# Redesigning a minibinder on the sheet of a copper amine oxidase N-terminal domain

The binder covers a face of beta strands and adjoining loops on a copper amine oxidase N-terminal domain-containing protein from Monoglobus pectinilyticus. It is 88 residues long and meets this surface with its second and third helices. Every structure and binding outcome here is computed, not measured.

Target sequence: MMLPMDEIYKYIGAKTIDWNNEYKSIAMEYNGNYIYMMLDNKGIIVNGESYDMGYPMTMIDDVAYVPLTAIEMTITQNVTWNGEQYRIDIN

Starting binder: SLEEEAEEALRRLERLGERLLRAAEEAGGSKPEIREAMREIYRAVKSSMEAVLARARSEEERERIRRRFFRLLFSAMQSAFLLLMKAQ

Here is the predicted structure of the unmutated complex.
């Protein structure tokens, strides 16, 4: 399932940090999580850890799409800084 | 000023990131080595940013400083990602 990146990340409340037009890459921040993706690449970096989305971020008619797995990885990295935090069961 | 301290920290982090990625390449440039460098860079940037943000006096100042640290992190992760694309 491919989803329009800008609309979905805006809907969940993510903020764009920056876009690099040379590499077609984007960085965003969501609930304390740092996210990086590059067009036509299956990799996603969340908080310095790389994951495979299974399908690349893809541009169609100037609209970027991401697989549902990108959203899942963005949301499941829990960084609520209230003292201690663990991601073990969510990773 | 806090902004001057942030800028000095950002310069140190930029050099650290460059050294860590170069060392990963020289050690063989494998995906595990590059991923470890990425984790180290992220931790260093986050730790330095949190130390500076703890002294910010307003949410506006905190957000401005956070964005600067995140932009440095963006450049570093992009460099690391390019290395991952070449790695075995």
């Amino acid at each position: 399932m491919m989803l329009p990146m800008d609309e979905i990340y805006k809907y969940i409340g993510a903020k764009t940090i920056d876009w690099n037009n040379e590499y077609k890459s984007i960085a965003m921040e969501y609930n304390g999580n740092y996210i990086y993706m590059m067009l036509d690449n299956k990799g996603i970096i969340v908080n310095g850890e790389s994951y495979d989305m299974g399908y690349p971020m893809t541009m169609i008619d100037d609209v970027a799409y991401v697989p549902l797995t990108a959203i899942e990885m963005t949301i499941t990295q829990n960084v609520t800084w209230n003292g201690e935090q663990y991601r073990i069961d969510i990773n | 000023s806090l902004e001057e301290e942030a800028e000095e920290a950002l310069r140190r982090l930029e050099r650290l990131g460059e050294r860590l990625l170069r060392a990963a390449e020289e050690a063989g440039g494998s995906k595990p080595e590059i991923r470890e460098a990425m984790r180290e860079i992220y931790r260093a940037v986050k730790s330095s940013m949190e130390a500076v943000l703890a002294r910010a006096r307003s949410e506006e100042e905190r957000e401005r400083i956070r964005r600067r640290f995140f932009r440095l992190l963006f450049s570093a992760m992009q460099s690391a990602f390019l290395l991952l694309m070449k790695a075995q």

Each variant is built on the best design so far, and replacements are always in the binder.

## Helix 3 and its edges

The variant combining Glu63 to Ala and Leu84 to Gln is predicted to reduce affinity sharply. Originally, Glu63 only grazes the target's Lys15, and Leu84 its Ser50. The variant has no reliable docked arrangement, which such marginal contacts do not explain.

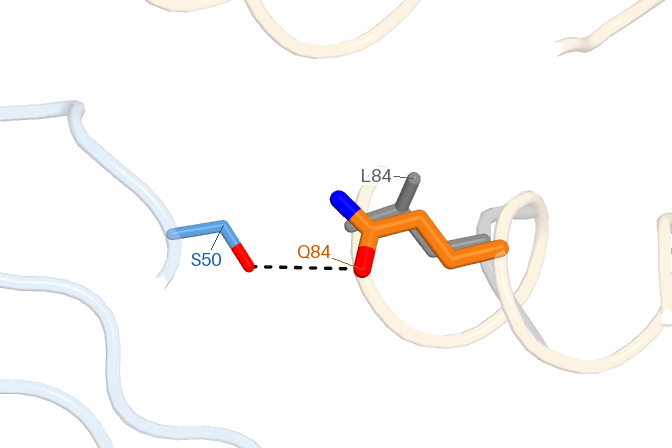
Leu84 to Gln near target Ser50, with the old side chain gray, the new one orange and target residues blue. Dashes in these pictures mark polar contacts in a single prediction; some don't hold up in repeat predictions, and the text doesn't count them.

The way I read the prediction, Ser75 to Arg is a gain for binding, and it is carried forward. Neither side chain touches the target steadily, but the binder's Arg71 gains a salt bridge to target Asp18. The benefit may be indirect, perhaps from extra positive charge facing an acidic target.

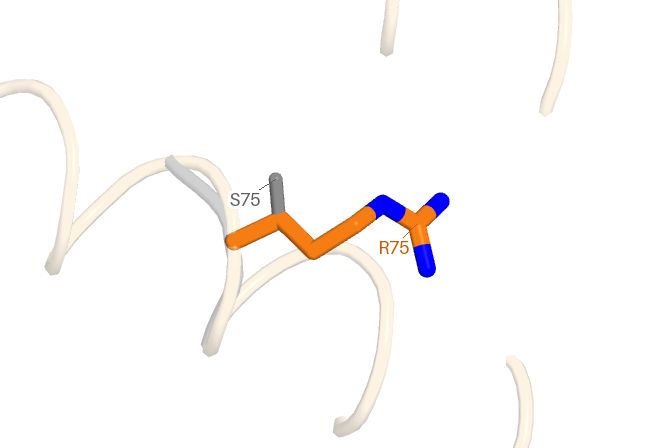
Ser75 to Arg, with no target residue close enough to draw.

## Helix 2 beside the target's Ile45

With Met38 to Leu, modelled binding is much weaker than in the best design so far. Leucine keeps methionine's contact with target Ile45 and adds Gly48, while the binder's Phe74 loses target Trp19, Ser25 and Ile26. The branched side chain may shift how the helices sit.

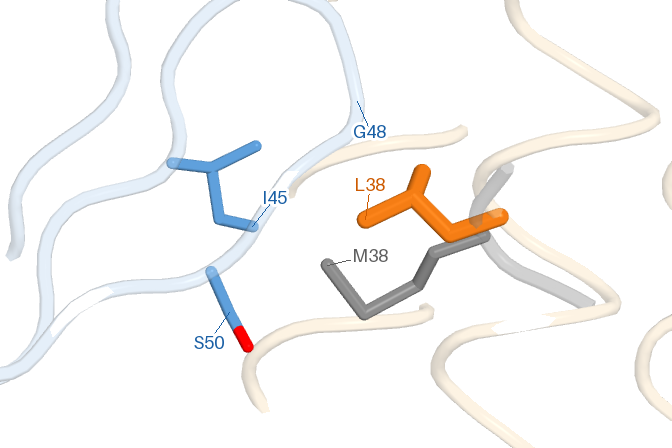
Met38 to Leu with target Ile45, Gly48 and Ser50.

## The C-terminal end of helix 3

Judged against the best design so far, Gln78 to Glu with Met85 to Leu improves predicted binding, and both are kept. Glutamate retains the hydrogen bond to target Ser25 and the packing against Asn20, Tyr23 and Tyr36, and adds a hydrogen bond to Asn20. Leucine rests on target Asn41, as methionine does. A carboxylate plausibly suits these hydrogen-bond donors, though either replacement could be responsible.

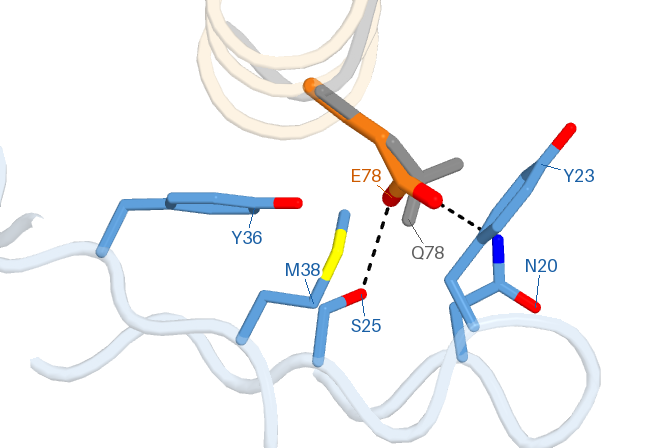
Gln78 to Glu among target Asn20, Tyr23, Ser25, Tyr36 and Met38.

It seems from the model that Leu82 to Ala is very unfavorable to binding. Leucine lies against the target's Tyr23 and Met38, and with alanine no dependable complex emerges. A methyl group is probably too short to cover that hydrophobic patch.

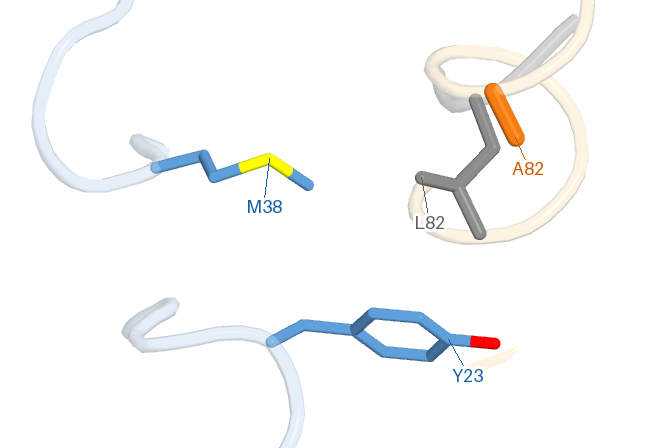
Leu82 to Ala beside target Tyr23 and Met38.

Phe81 to Gln is predicted to be roughly affinity-neutral and is not adopted. The ring covers the target's Tyr36, Met38, Asn41, Gly43 and Ile45. Glutamine packs against only the first two but hydrogen-bonds to Asn41, which may offset the lost surface.

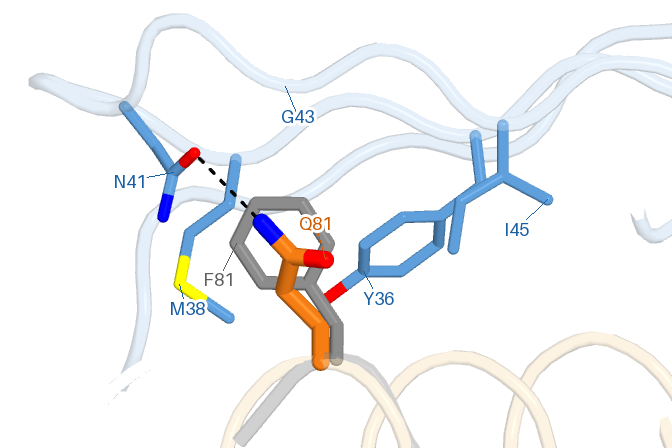
Phe81 to Gln with target Tyr36, Met38, Asn41, Gly43 and Ile45.

## Helix 2 near the target's Gly48 and Ser50

As I see the computed result, Met38 to Lys is a large loss for binding. Lysine still touches target Ile45 and adds hydrogen bonds to the Gly48 backbone and Ser50, while the binder's Arg35 loses its own bond to Ser50. Taken with the leucine variant, this suggests the site prefers a side chain that is both unbranched and uncharged.

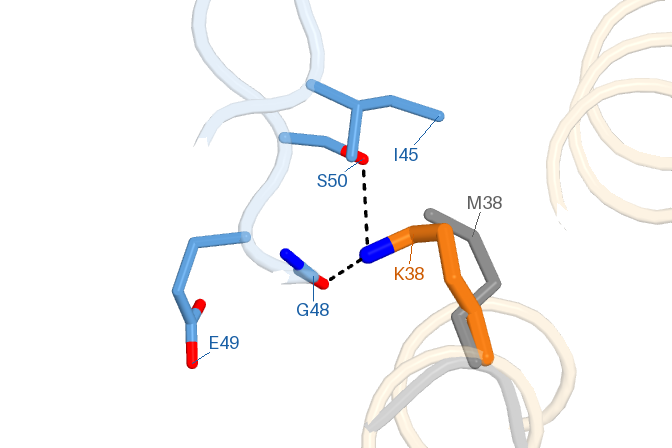
Met38 to Lys near target Ile45, Gly48, Glu49 and Ser50, with the old binder laid onto the new pose.

## The middle of helix 3 across the strands

For Phe74 to Ala with Glu78 to Gln, predicted binding is weaker than that of the best design so far. Phe74 spreads over the target from Asp18 to Asn20 and Ser25 to Ala27, and reaches Tyr36. Alanine merely brushes Asp18, Ala27 and Tyr34. Gln78 keeps glutamate's contacts, so the missing ring is the likelier cause, although the lost charge could contribute.

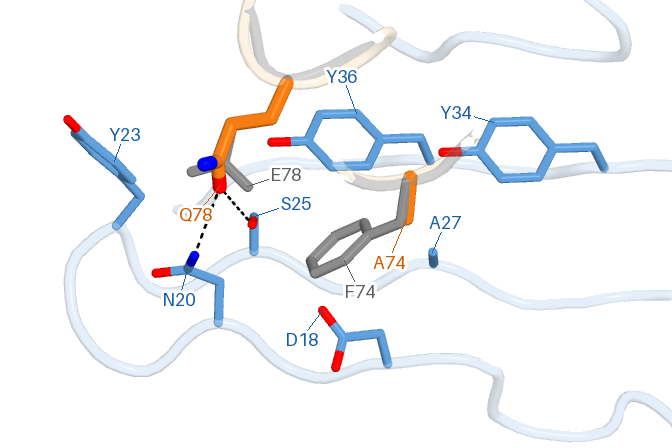
Phe74 to Ala and Glu78 to Gln with target Asp18, Asn20, Tyr23, Ser25, Ala27, Tyr34 and Tyr36.

Against the same design, Glu63 to Met with Phe74 to Leu greatly diminishes modelled binding, leaving no trustworthy placement on the target. Leucine may be a poor substitute for a flat ring on these strands. However, Glu63, despite its faint contact with target Lys15, is also replaced in the earlier alanine variant that fares badly, so the cause remains open.

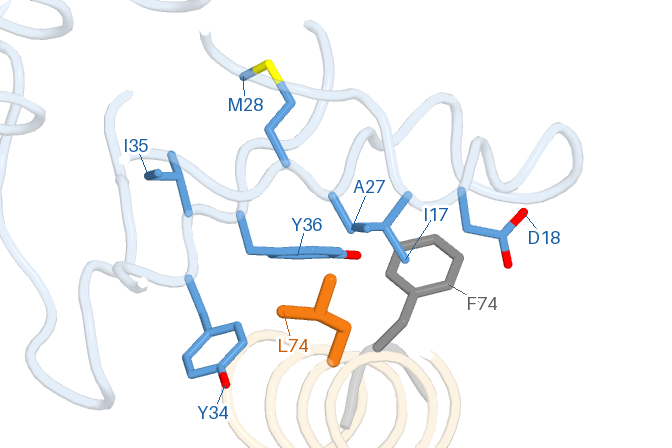
Phe74 to Leu near target Ile17, Asp18, Ala27, Tyr34 and Tyr36.

Met77 to Trp appears strongly unfavorable to predicted binding. Methionine nestles against target Tyr34 and Ile45, whereas the tryptophan variant finds no convincing fit. The rigid indole is probably too bulky for that space.

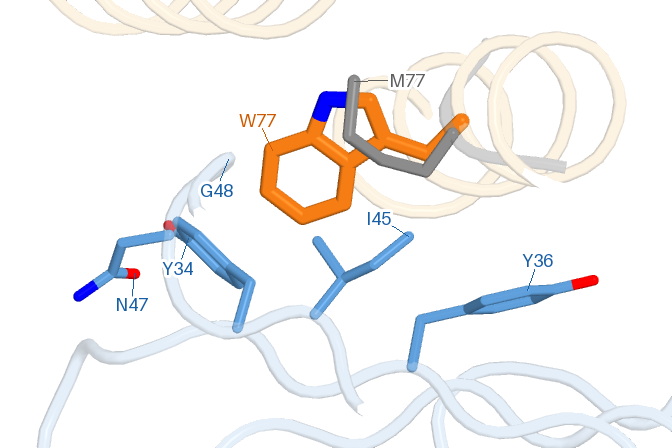
Met77 to Trp among target Tyr34, Tyr36, Ile45, Asn47 and Gly48.

Met77 to Phe with Leu84 to Ala is computed to cut affinity substantially. The ring adds target Tyr36 and Gly48 to methionine's partners, while Ala84 loses the light touch on Ser50. The binder's Arg35 also loses its hydrogen bond to target Ser50, and its Leu85 leaves Asn41. The ring may wedge the helices out of place, but its effect is not isolated.

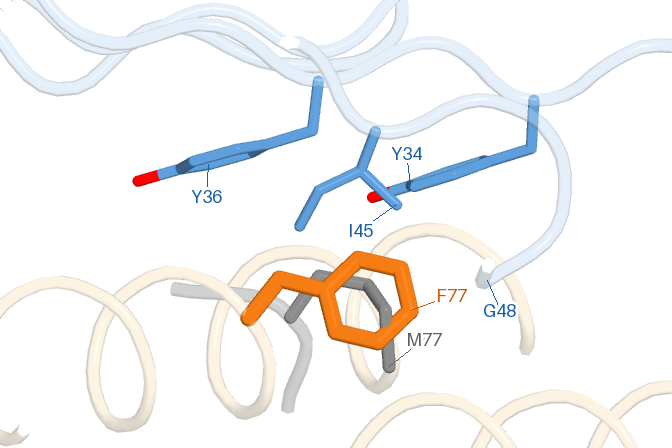
Met77 to Phe with target Tyr34, Tyr36, Ile45 and Gly48.

## Along the length of helix 3

My reading of the model is that Arg67 to Met with Phe81 to Met is a non-event for binding, so the pair is not kept. Arginine hydrogen-bonds to the backbone of target Thr16 and Ile17, whereas Met67 packs against Ile17. Met81 reaches all of phenylalanine's partners, again suggesting that this position can do without a ring.

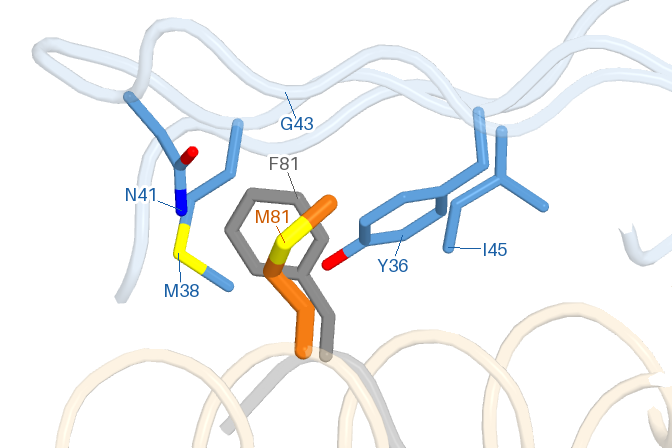
Phe81 to Met with target Tyr36, Met38, Asn41, Gly43 and Ile45.

With Arg71 to Glu and Met77 to Leu, binding is expected to be weaker than in the best design so far. Leucine retains target Tyr34 and Ile45. Arg71 by now only skims target Ile17 and Asp18, and glutamate puts a negative charge near that aspartate. Charge repulsion or leucine's branching could account for the drop.

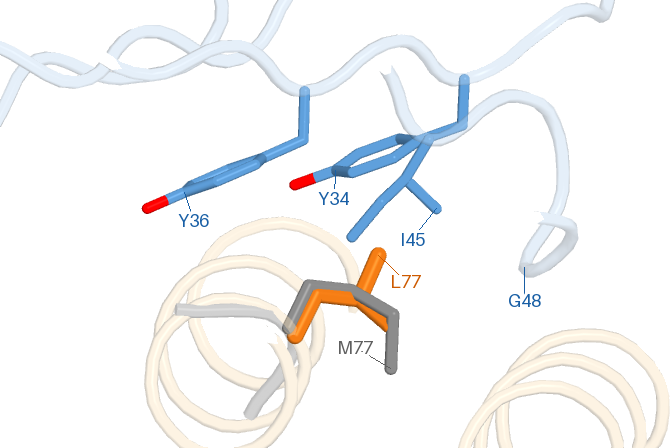
Met77 to Leu with target Tyr34, Tyr36, Ile45 and Gly48.

Compared with the best design so far, Arg67 to Tyr with Met77 to His gives much poorer predicted binding. Tyrosine packs on target Ile17 and keeps the backbone hydrogen bond there, but loses the one to Thr16. Histidine adds target Tyr36 while bringing a polar ring against Tyr34 and Ile45. Given the other rings tried at 77, I suspect the histidine, though the pairing prevents certainty.

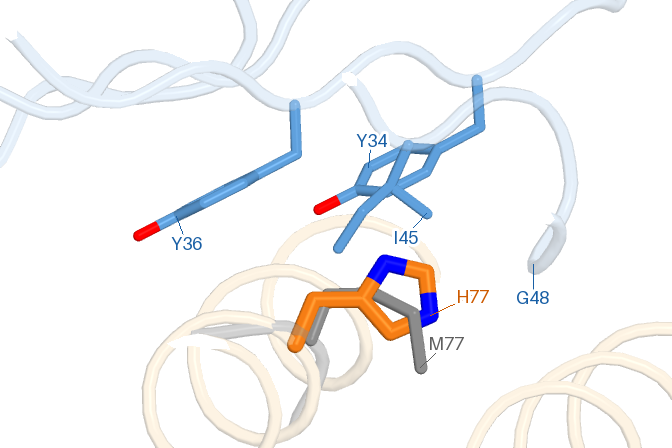
Met77 to His with target Tyr34, Tyr36, Ile45 and Gly48.

Phe74 to Lys looks highly unfavorable to binding in the model. Lysine forms a salt bridge with target Asp18 and touches Ala27 and Tyr34, but gives up most of the ring's footprint. An ion pair apparently cannot replace that broad packing.

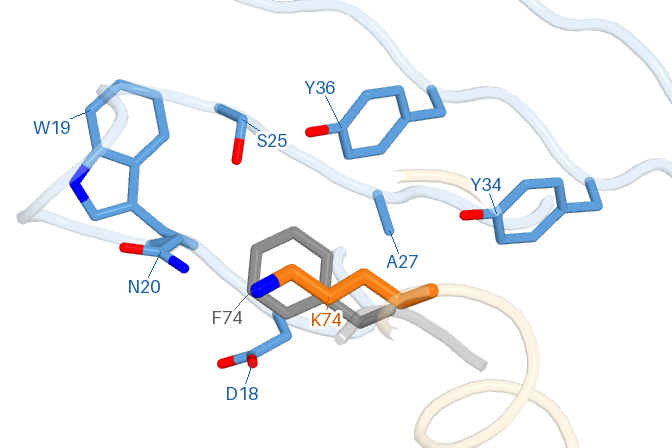
Phe74 to Lys with target Asp18, Trp19, Asn20, Ser25, Ala27, Tyr34 and Tyr36.

Arg67 to Met with Phe70 to Ile is predicted to enhance affinity, and both are kept. Met67 again trades backbone hydrogen bonds for packing on target Ile17. Ile70 keeps Ile17 and contacts Tyr34 in place of Glu29, which now forms a salt bridge with the binder's Arg66. The binder's Phe74 also shifts toward target Ile17, away from Asp18 and Trp19. A hydrophobic cluster around Ile17 may explain the gain, but neither replacement is tested alone.

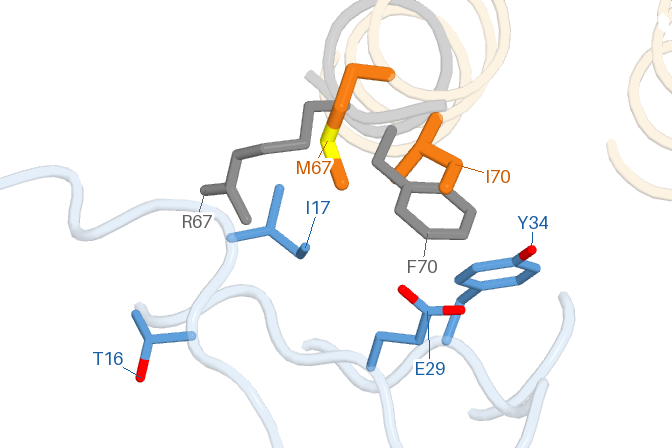
Phe70 to Ile and Arg67 to Met with target Thr16, Ile17, Glu29 and Tyr34.

## The whole interface

This last variant is the best overall, with a confidently modelled interface and far better predicted binding than the start. It carries Arg67 to Met, Phe70 to Ile, Ser75 to Arg, Gln78 to Glu and Met85 to Leu.

Final binder: SLEEEAEEALRRLERLGERLLRAAEEAGGSKPEIREAMREIYRAVKSSMEAVLARARSEEERERIRMRFIRLLFRAMESAFLLLLKAQ

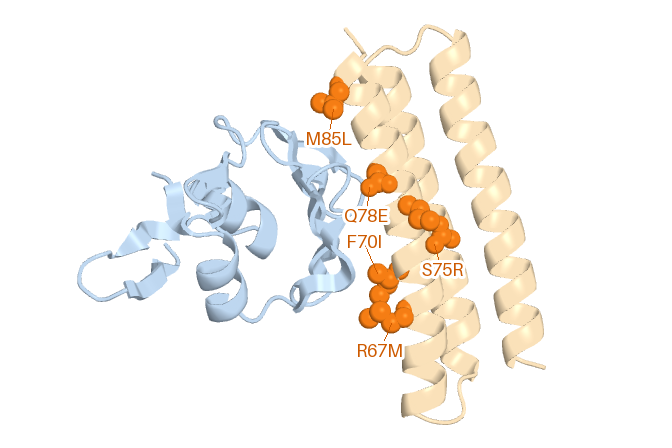
The final complex, with the target pale blue, the binder pale orange and side chains that differ from the start as orange spheres.

The predictions favor a largely hydrophobic face on helix 3. Binder position 74 does best as phenylalanine over target Ala27, Tyr34 and Tyr36, and 82 as leucine against Tyr23. Slender, uncharged methionines are favored at 38 and 77, both beside target Ile45. Met67 and Ile70 work as a pair on target Ile17, while position 81 accepts phenylalanine, methionine or glutamine.

Around that core, the favored binder has Glu78 hydrogen-bonding to target Asn20 and Tyr36, Leu85 on Asn41, and Arg75 without steady contact. Its Arg35 bonds to target Ser50, and its Arg39 and Arg66 pair with target Glu49 and Glu29.

The models argue against rings at 77, branching or charge at 38, shrinking 82, and giving up the ring at 74. They also suggest caution at Glu63 and Leu84, which are changed only in pairs that fare poorly. On this surface, an extra hydrogen bond or salt bridge is not by itself a sign of better predicted binding.